The starting design is a 125-residue nanobody that lies across the β-strands of its target, a single-stranded DNA-binding protein.

Starting design: DVQLVESGGGLVQPGGSLRLSCAASGRLSSDSQMGWFRQAPGKEREFVVAIDWDGTTYDAVSLEGRFTISRDNAKNTVYLQINSLRPEDTAVYYCASRKAYPDGGSFFPFDFDYWGQGTLVTVSS

Target: MIKLEIVGNLGADAEIKDYNGNKFVSFRVAHSEKWVDRQTGAITTQTIWVSCSLNGDGKGLTEYLKKGTKVFLRGTPNFVTYSSPTTHKIETGVNLFVKEIELCGGRQEQSQNNNDEVKGHPELNGVKPL

Folding the sequences together gives this model.
């Protein structure tokens, strides 16, 4: 079993979709990290997008899943590898079958002063966020 | 709303080729992405190919480039050319559409907004 966790912001309002007669809530979440070169001061920002699927109609939660809303998600990841003949790149799409969701409303989003020392997922890949 | 209707499925010999069509009715936005998925009996629906409004295409790596998508915006139609058919390509082929996302890259069935009813392709063994 593989689990993925993400803290990020919705890129657009969530939508209720139907797939094979089953309803689910669909939305995309972006997580960004910044890296600063200590010698030059140059800032690099890396953004990762994850497609999210929450089974069911959201039971009222969907009305709070608006563009820009910060959420914590945990669930089962799935991956698709694709290529473009035009760009000659192989890329990976990430989907998260959401099992756990928490809205990080204005008070909950202050997890550990993320802008200076990112406490969100410092252990994710061993990279110290800014 | 958008309605999608696939056509062109049928029985073909191994090594053969087939061209599927997907006609869209209703309004596709200028940023819509179209794609093809397939579902073999007892298996999950899997991504095949997709095309953006600007003609950029995306192929599932596992299908080794045997599947080519093209788009005729004047007719609101996309096509799937399938070459070098193998018995394992036997499946119901589905056309799907969605609004494009800024990052471009996630091709799961749950990402798509509209689906056709599917057209069956059978490759004899």
């Amino acid at each position: 079993m593989i689990k993925l966790e993400i803290v990020g912001n919705l890129g657009a309002d969530a939508e209720i979709k139907d797939y094979n007669g089953n309803k689910f809530v669909s939305f995309r979440v972006a997580h960004s990290e910044k890296w600063v070169d200590r010698q030059t001061g140059a800032i690099t920002t890396q953004t990762i997008w994850v497609s999210c699927s929450l089974n069911g109609d959201g039971k009222g939660l969907t009305e709070y899943l608006k563009k820009g809303t910060k959420v914590f998600l945990r669930g089962t990841p799935n991956f698709v590898t694709y290529s473009s003949p035009t760009t000659h790149k192989i890329e990976t799409g990430v989907n998260l079958f959401v099992k756990e969701i928490e809205l990080c409303g204005g008070r909950q989003e202050q997890s550990q002063n993320n802008n200076d020392e990112v406490k969100g997922h410092p252990e994710l890949n061993g990279v110290k966020p800014l | 709303d958008v309605q999608l209707v696939e056509s062109g499925g049928g029985l073909v010999q191994p090594g053969g080729s087939l061209r599927l069509s997907c006609a869209a009715s209703g309004r596709l936005s200028s940023d819509s992405q179209m794609g093809w998925f397939r579902q073999a009996p007892g298996k999950e629906r899997e991504f095949v190919v997709a095309i953006d409004w600007d003609g950029t295409t995306y192929d599932a790596v596992s299908l080794e480039g045997r599947f080519t998508i093209s788009r005729d915006n004047a007719k609101n139609t996309v096509y799937l050319q399938i070459n070098s058919l193998r018995p394992e390509d036997t499946a119901v082929y589905y056309c799907a559409s969605r609004k494009a996302y800024p990052d471009g890259g996630s091709f799961f069935p749950f990402d798509f907004d509209y689906w056709g009813q599917g057209t069956l392709v059978t490759v004899s063994s």

Residues are numbered sequentially along each chain, not by an antibody convention. The binder's third hypervariable loop, CDR3, supplies much of the interface. Its F108 and F110 rest on the target's strands, while its D103 and D113 form salt bridges with target R28 and K17, respectively. In and just after CDR2, binder D59 and V61 pair backbone to backbone with target S83 and T81. Framework residues R45 and W115 lean on target Y19.

Every structure and outcome here is computed, not measured in an assay. Each mutant is built on and compared with the working design, the best one so far.

With P109M, the nanobody is predicted to bind the target far more readily. The proline lay against target Y19, yet the methionine has no consistent partner, so its own contacts do not explain the gain. Nearby, binder F108 leaves target F79, V80 and G93 for S51 and C52, and binder S106 gains a hydrogen bond to target N95. Proline restricts the backbone, so replacing it may let the loop settle differently. This mutant becomes the working design.

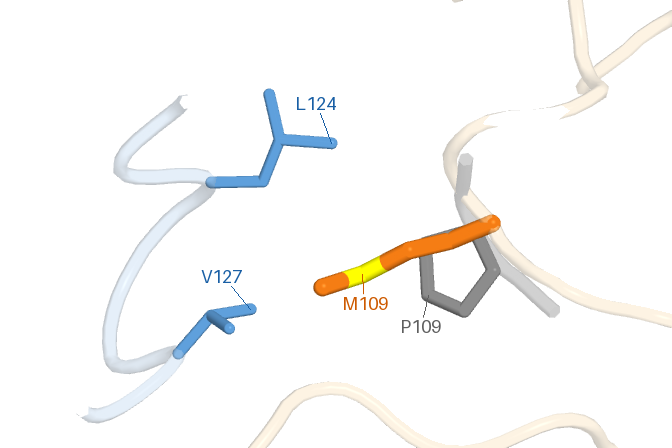
P109M near target L124 and V127, with the old binder laid onto the new pose; close-ups show the old side chain in gray, the new one in orange and target residues in blue. These views use one predicted model apiece and draw its polar contacts as dashes; the discussion ignores those that don't recur across predictions.

Under G105V, the modelled interface becomes stronger. The glycine offered target Y82 only a backbone hydrogen bond. Valine keeps that bond and adds a hydrophobic side chain against the tyrosine, a likely source of the improvement. Binder G104 also gains a backbone hydrogen bond to target R28, while binder D103 loses its salt bridge and binder S106 its hydrogen bond to target S51. The working design now carries P109M+G105V.

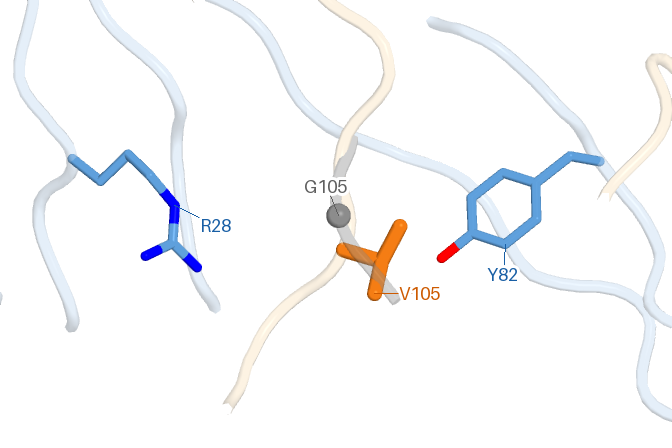
G105V with target R28 and Y82.

The V105R+F107H+F112Y mutant is expected to lose a great deal of affinity. Arginine keeps the backbone bond to target Y82 but gives up valine's packing. Histidine still meets Y82, and binder position 112 still only grazes target K17. New salt bridges, from binder K99 to target E15 and binder D111 to target R28, evidently do not compensate. The lost packing may matter, but the three substitutions cannot be separated here, and none is kept.

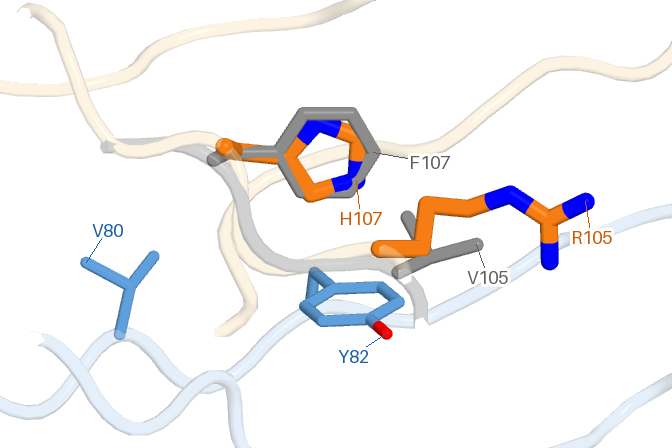
V105R and F107H with target V80 and Y82.

As a variant of the working design, F110P is a weaker predicted binder. Backbone hydrogen bonds to target K17 and S26 persist, as does packing against target F24 and S53. The small proline ring, however, does not reach target F97. Losing that contact between aromatic side chains plausibly accounts for the drop, and the phenylalanine stays.

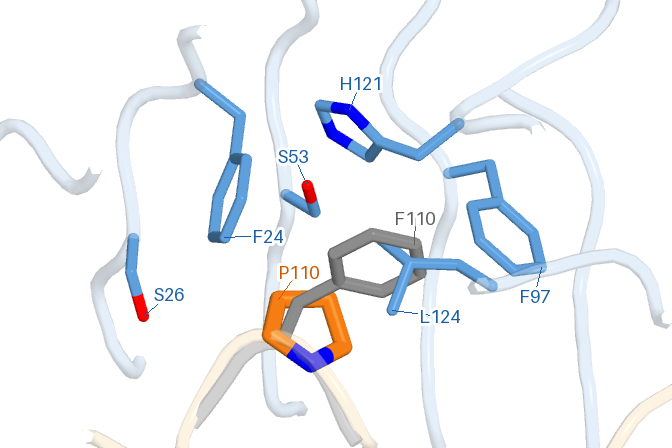
F110P with target F24, S26, S53 and F97.

Following D111Y, the target is predicted to be bound far worse. The aspartate hydrogen-bonds to target S26 and S51, and through its backbone to target K17. A short carboxylate suits a pair of serine hydroxyls, and a bulky tyrosine probably cannot fit the same space. The mutant cannot be placed reliably on the target, so its contacts are unknown, and it is set aside.

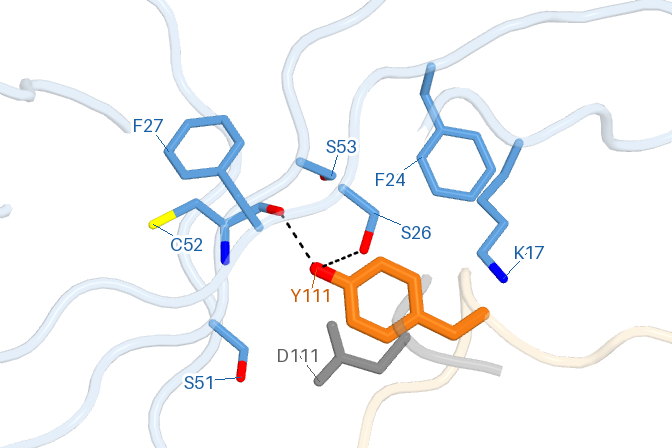
D111Y among target residues including K17, S26 and S51.

Carrying F112H, the nanobody is computed to bind much less readily. Both side chains merely brush target K17, so direct contact explains little. The changes lie elsewhere: binder Y101 and G104 let go of target R28, and binder V105 loses its backbone bond to target Y82. Binder K99 and Y101 engage target E15, while binder R98 comes near the like-charged target R28. Binder F112, which is retained, may therefore support the shape of the loop.

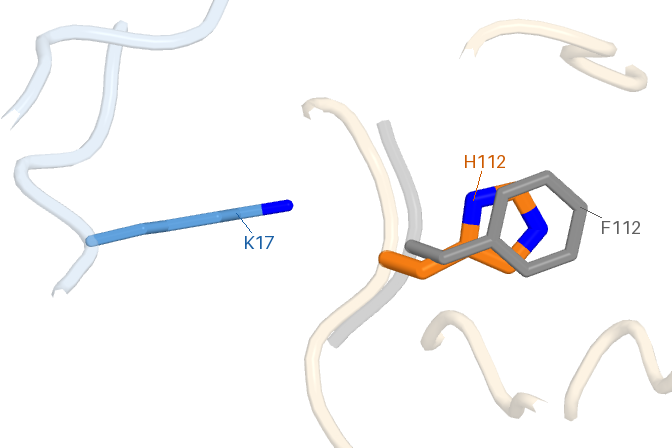
F112H with target K17.

Under T57Q+D59Q+F108T, the predicted interface becomes much weaker. Both glutamines preserve the existing backbone bonds and pack against target P85. The conspicuous loss is at binder position 108, where phenylalanine spanned target S51, C52, S53, N95, L96 and F97. Threonine reaches only N95, albeit with a hydrogen bond. That makes F108T the leading suspect, although this mutant does not isolate it. The working design is unchanged.

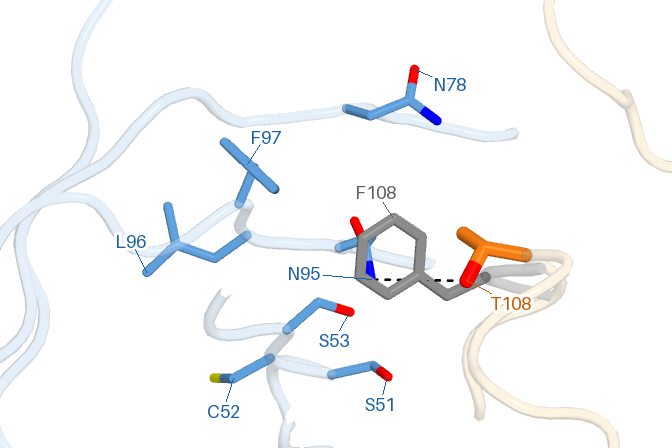
F108T with target S51 to S53, N78 and N95 to F97.

The F110W mutant suffers a large loss of predicted affinity. Tryptophan keeps the packing against target F24, S53 and F97, adds target N95 and hydrogen-bonds to target S51. But the backbone bond to target S26 disappears, binder S106 loses its bond to target N95, and binder F108 shifts from target C52 toward N78, V80 and G93. The larger ring seems to make its gains by displacing its neighbours, and it is not kept.

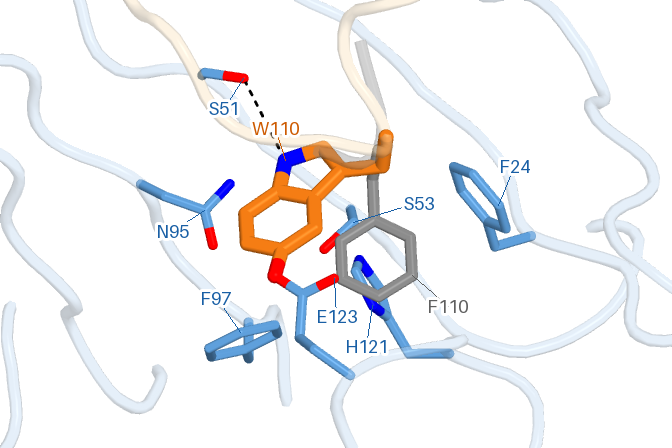
F110W with target F24, S51, S53, N95 and F97.

Compared with the working design, Y101N is predicted to be about equally effective as a binder. Asparagine lies against target R28 as the tyrosine did. Aromatic rings often pair well with arginine, but this ring appears to contribute little. With no advantage to the change, the tyrosine stays.

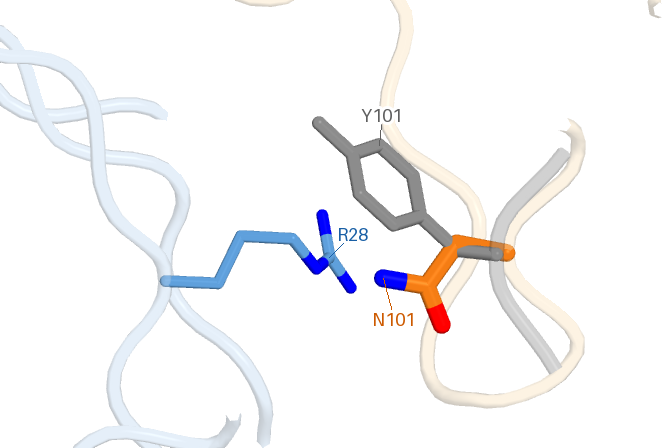
Y101N with target R28.

Following G104D, the target is expected to be bound less well. The aspartate forms a salt bridge with target R28 and packs against both R28 and target W49, but glycine's backbone bond to R28 is gone. Partly burying a charge has a cost, and glycine allows backbone angles that other residues resist. Either effect could outweigh the salt bridge. The working design keeps its glycine.

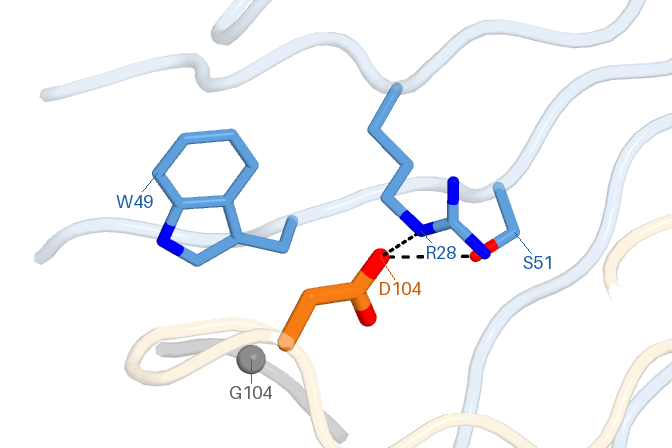
G104D with target R28, W49 and S51.

With Y101P+M109P+F110A, the modelled nanobody binds less readily. Binder P101 scarcely reaches target R28, and binder position 109 has no lasting contact as either residue. Alanine at 110 keeps the backbone bonds and the contact with target F24, but loses target S53 and F97. This resembles the loss with F110P, though any of the three substitutions could contribute. None is carried forward.

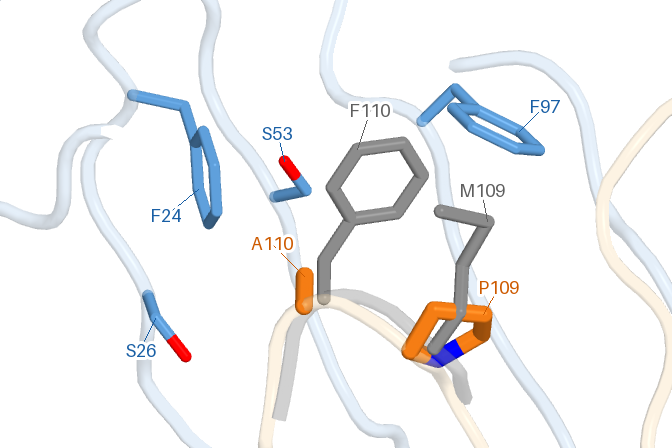
F110A and M109P with target F24, S26, S53 and F97.

Under F108D, the computed interface becomes far weaker. Of the broad patch that phenylalanine covers, aspartate touches only target S51 and N95, abandoning C52, S53, L96 and F97. A small, charged side chain is probably a poor match for this uncharged, partly hydrophobic surface, where it would shed water with little in return. The phenylalanine remains.

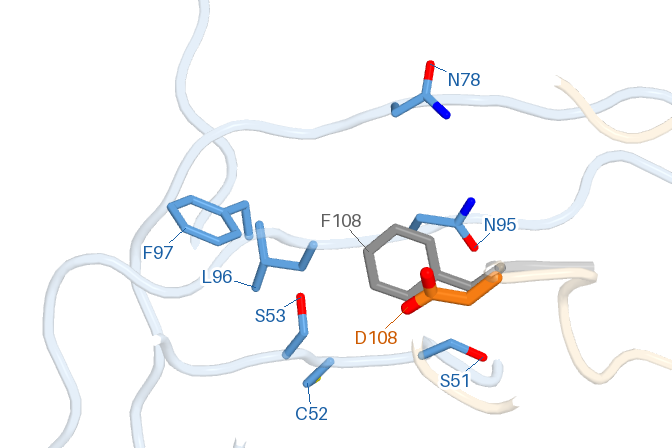
F108D with target S51 to S53, N78 and N95 to F97.

The F110A mutant is predicted to lose affinity. The backbone bonds to target K17 and S26 survive, but the methyl group reaches only target F24, leaving S53 and F97. This substitution alone gives a setback of the same order as Y101P+M109P+F110A, so it could account for that result. The contacts do not explain why restoring P109 there brought no obvious further penalty. The working design stays as it is.

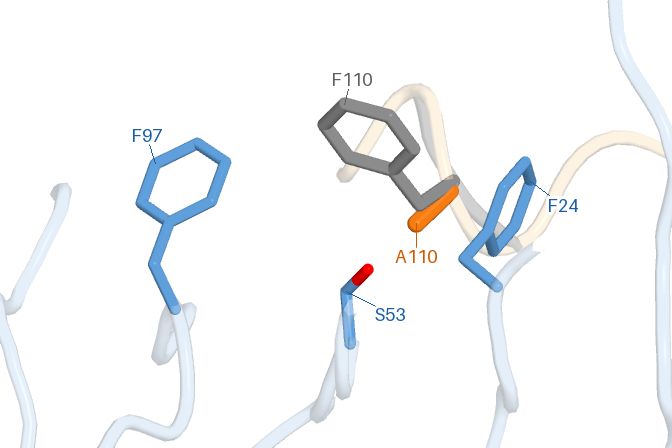
F110A with target F24, S53 and F97.

As a variant of the working design, Y101P is expected to bind about equally well. The tyrosine's packing against target R28 dwindles to a glancing touch at no evident cost. Together with Y101N, this suggests that binder position 101 bears little of the load. The substitution is not adopted.

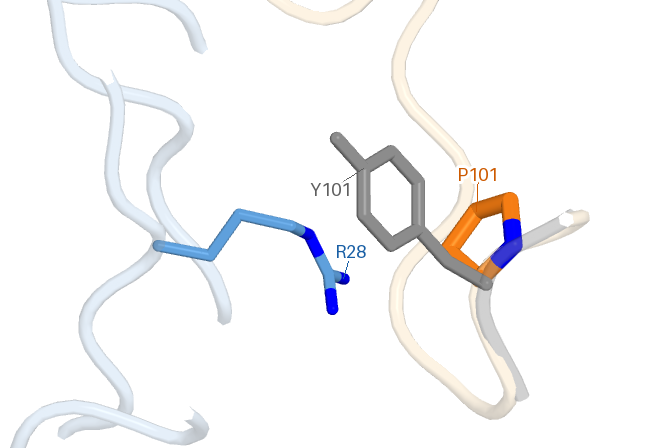
Y101P with target R28.

Following Y58F+Y101F+D113Y, the target is predicted to be bound worse. Binder F58 keeps target Y82 and adds P85, and binder F101 still rests on target R28. Tyrosine at 113 removes a negative charge near target E15, but replaces the salt bridge to target K17 with simple packing. Binder T57 also loses its backbone bond to target S84. Either lost polar contact could be responsible, and the combination is dropped.

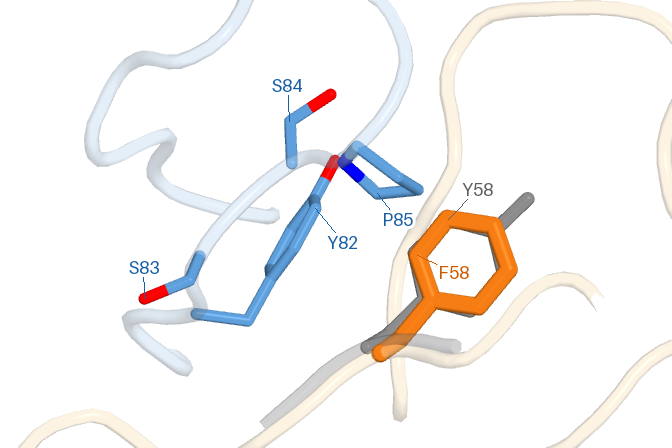
Y58F with target Y82, S83, S84 and P85.

Bearing F108Q, the nanobody is expected to bind far less readily. No dependable arrangement of the complex emerges, so glutamine's contacts cannot be described. As with threonine and aspartate, a polar side chain presumably cannot replace the flat ring that lies across target S51 to S53 and N95 to F97. The working design keeps F108.

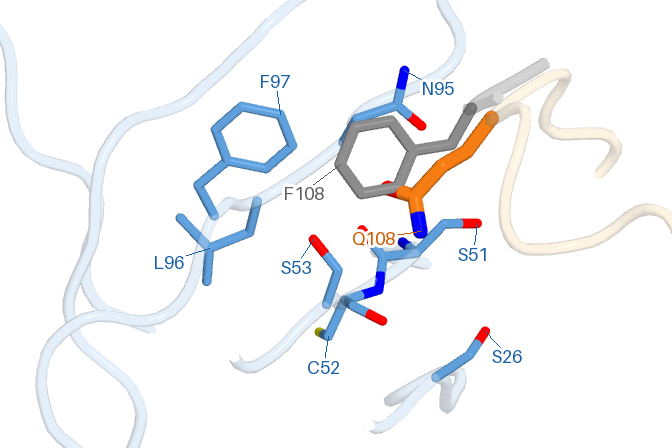
F108Q with target S26, S51 to S53 and N95 to F97.

Under D59E+Y101F+V105I, the predicted interface becomes stronger. Each position keeps its partner: binder E59 pairs with the backbone of target S83, binder F101 lies against target R28, and binder I105 both packs against and hydrogen-bonds to target Y82. Isoleucine may cover the tyrosine a little more fully than valine, but the contacts do not explain the gain, and no single substitution can take the credit. All three enter the working design.

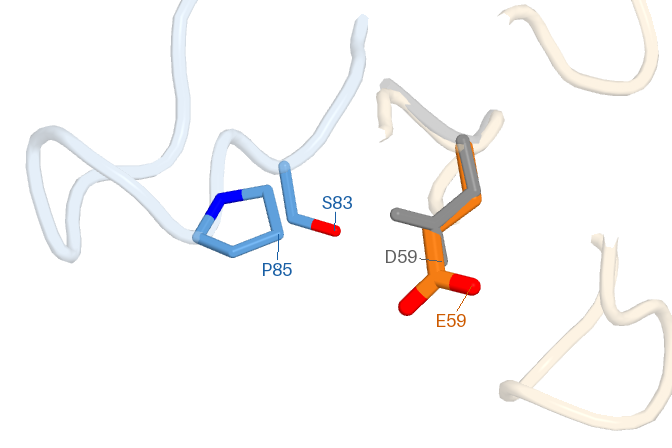
D59E with target S83 and P85.

The best design overall thus differs from the start by D59E+Y101F+G105I+P109M. It is predicted to bind far better than the starting nanobody, and its interface is modelled with confidence.

Final design: DVQLVESGGGLVQPGGSLRLSCAASGRLSSDSQMGWFRQAPGKEREFVVAIDWDGTTYEAVSLEGRFTISRDNAKNTVYLQINSLRPEDTAVYYCASRKAFPDGISFFMFDFDYWGQGTLVTVSS

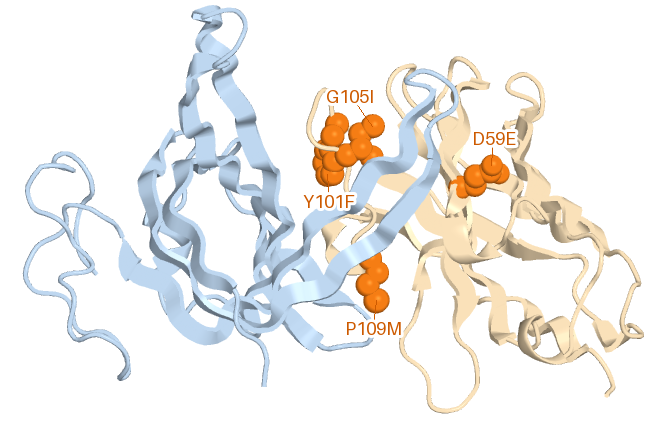
The whole final complex, with the target in pale blue, the binder in pale orange and the side chains that differ from the start as orange spheres.

Against this target, the predictions favor a binder that lays two phenylalanines on the strands: F108 across target S51 to S53 and N95 to F97, and F110 against target F24, S53 and F97. Beside them, they favor aspartate at binder position 111, bonded to target S51, and phenylalanine at 112, probably as support for the loop. Methionine is preferred to proline at binder position 109, glycine to aspartate at 104, and a branched hydrophobic residue at 105 suits target Y82.

The backbone pairing of binder positions 59 and 61 with target S83 and T81 also looks worth preserving, as does the salt bridge from binder D113 to target K17, though neither is tested alone. Binder position 101 tolerates varied side chains. The predictions argue against polar or charged replacements at 108, much smaller or larger residues at 110, a bulky ring at 111 and histidine at 112. They also caution against adding a contact at the expense of the loop's existing fit.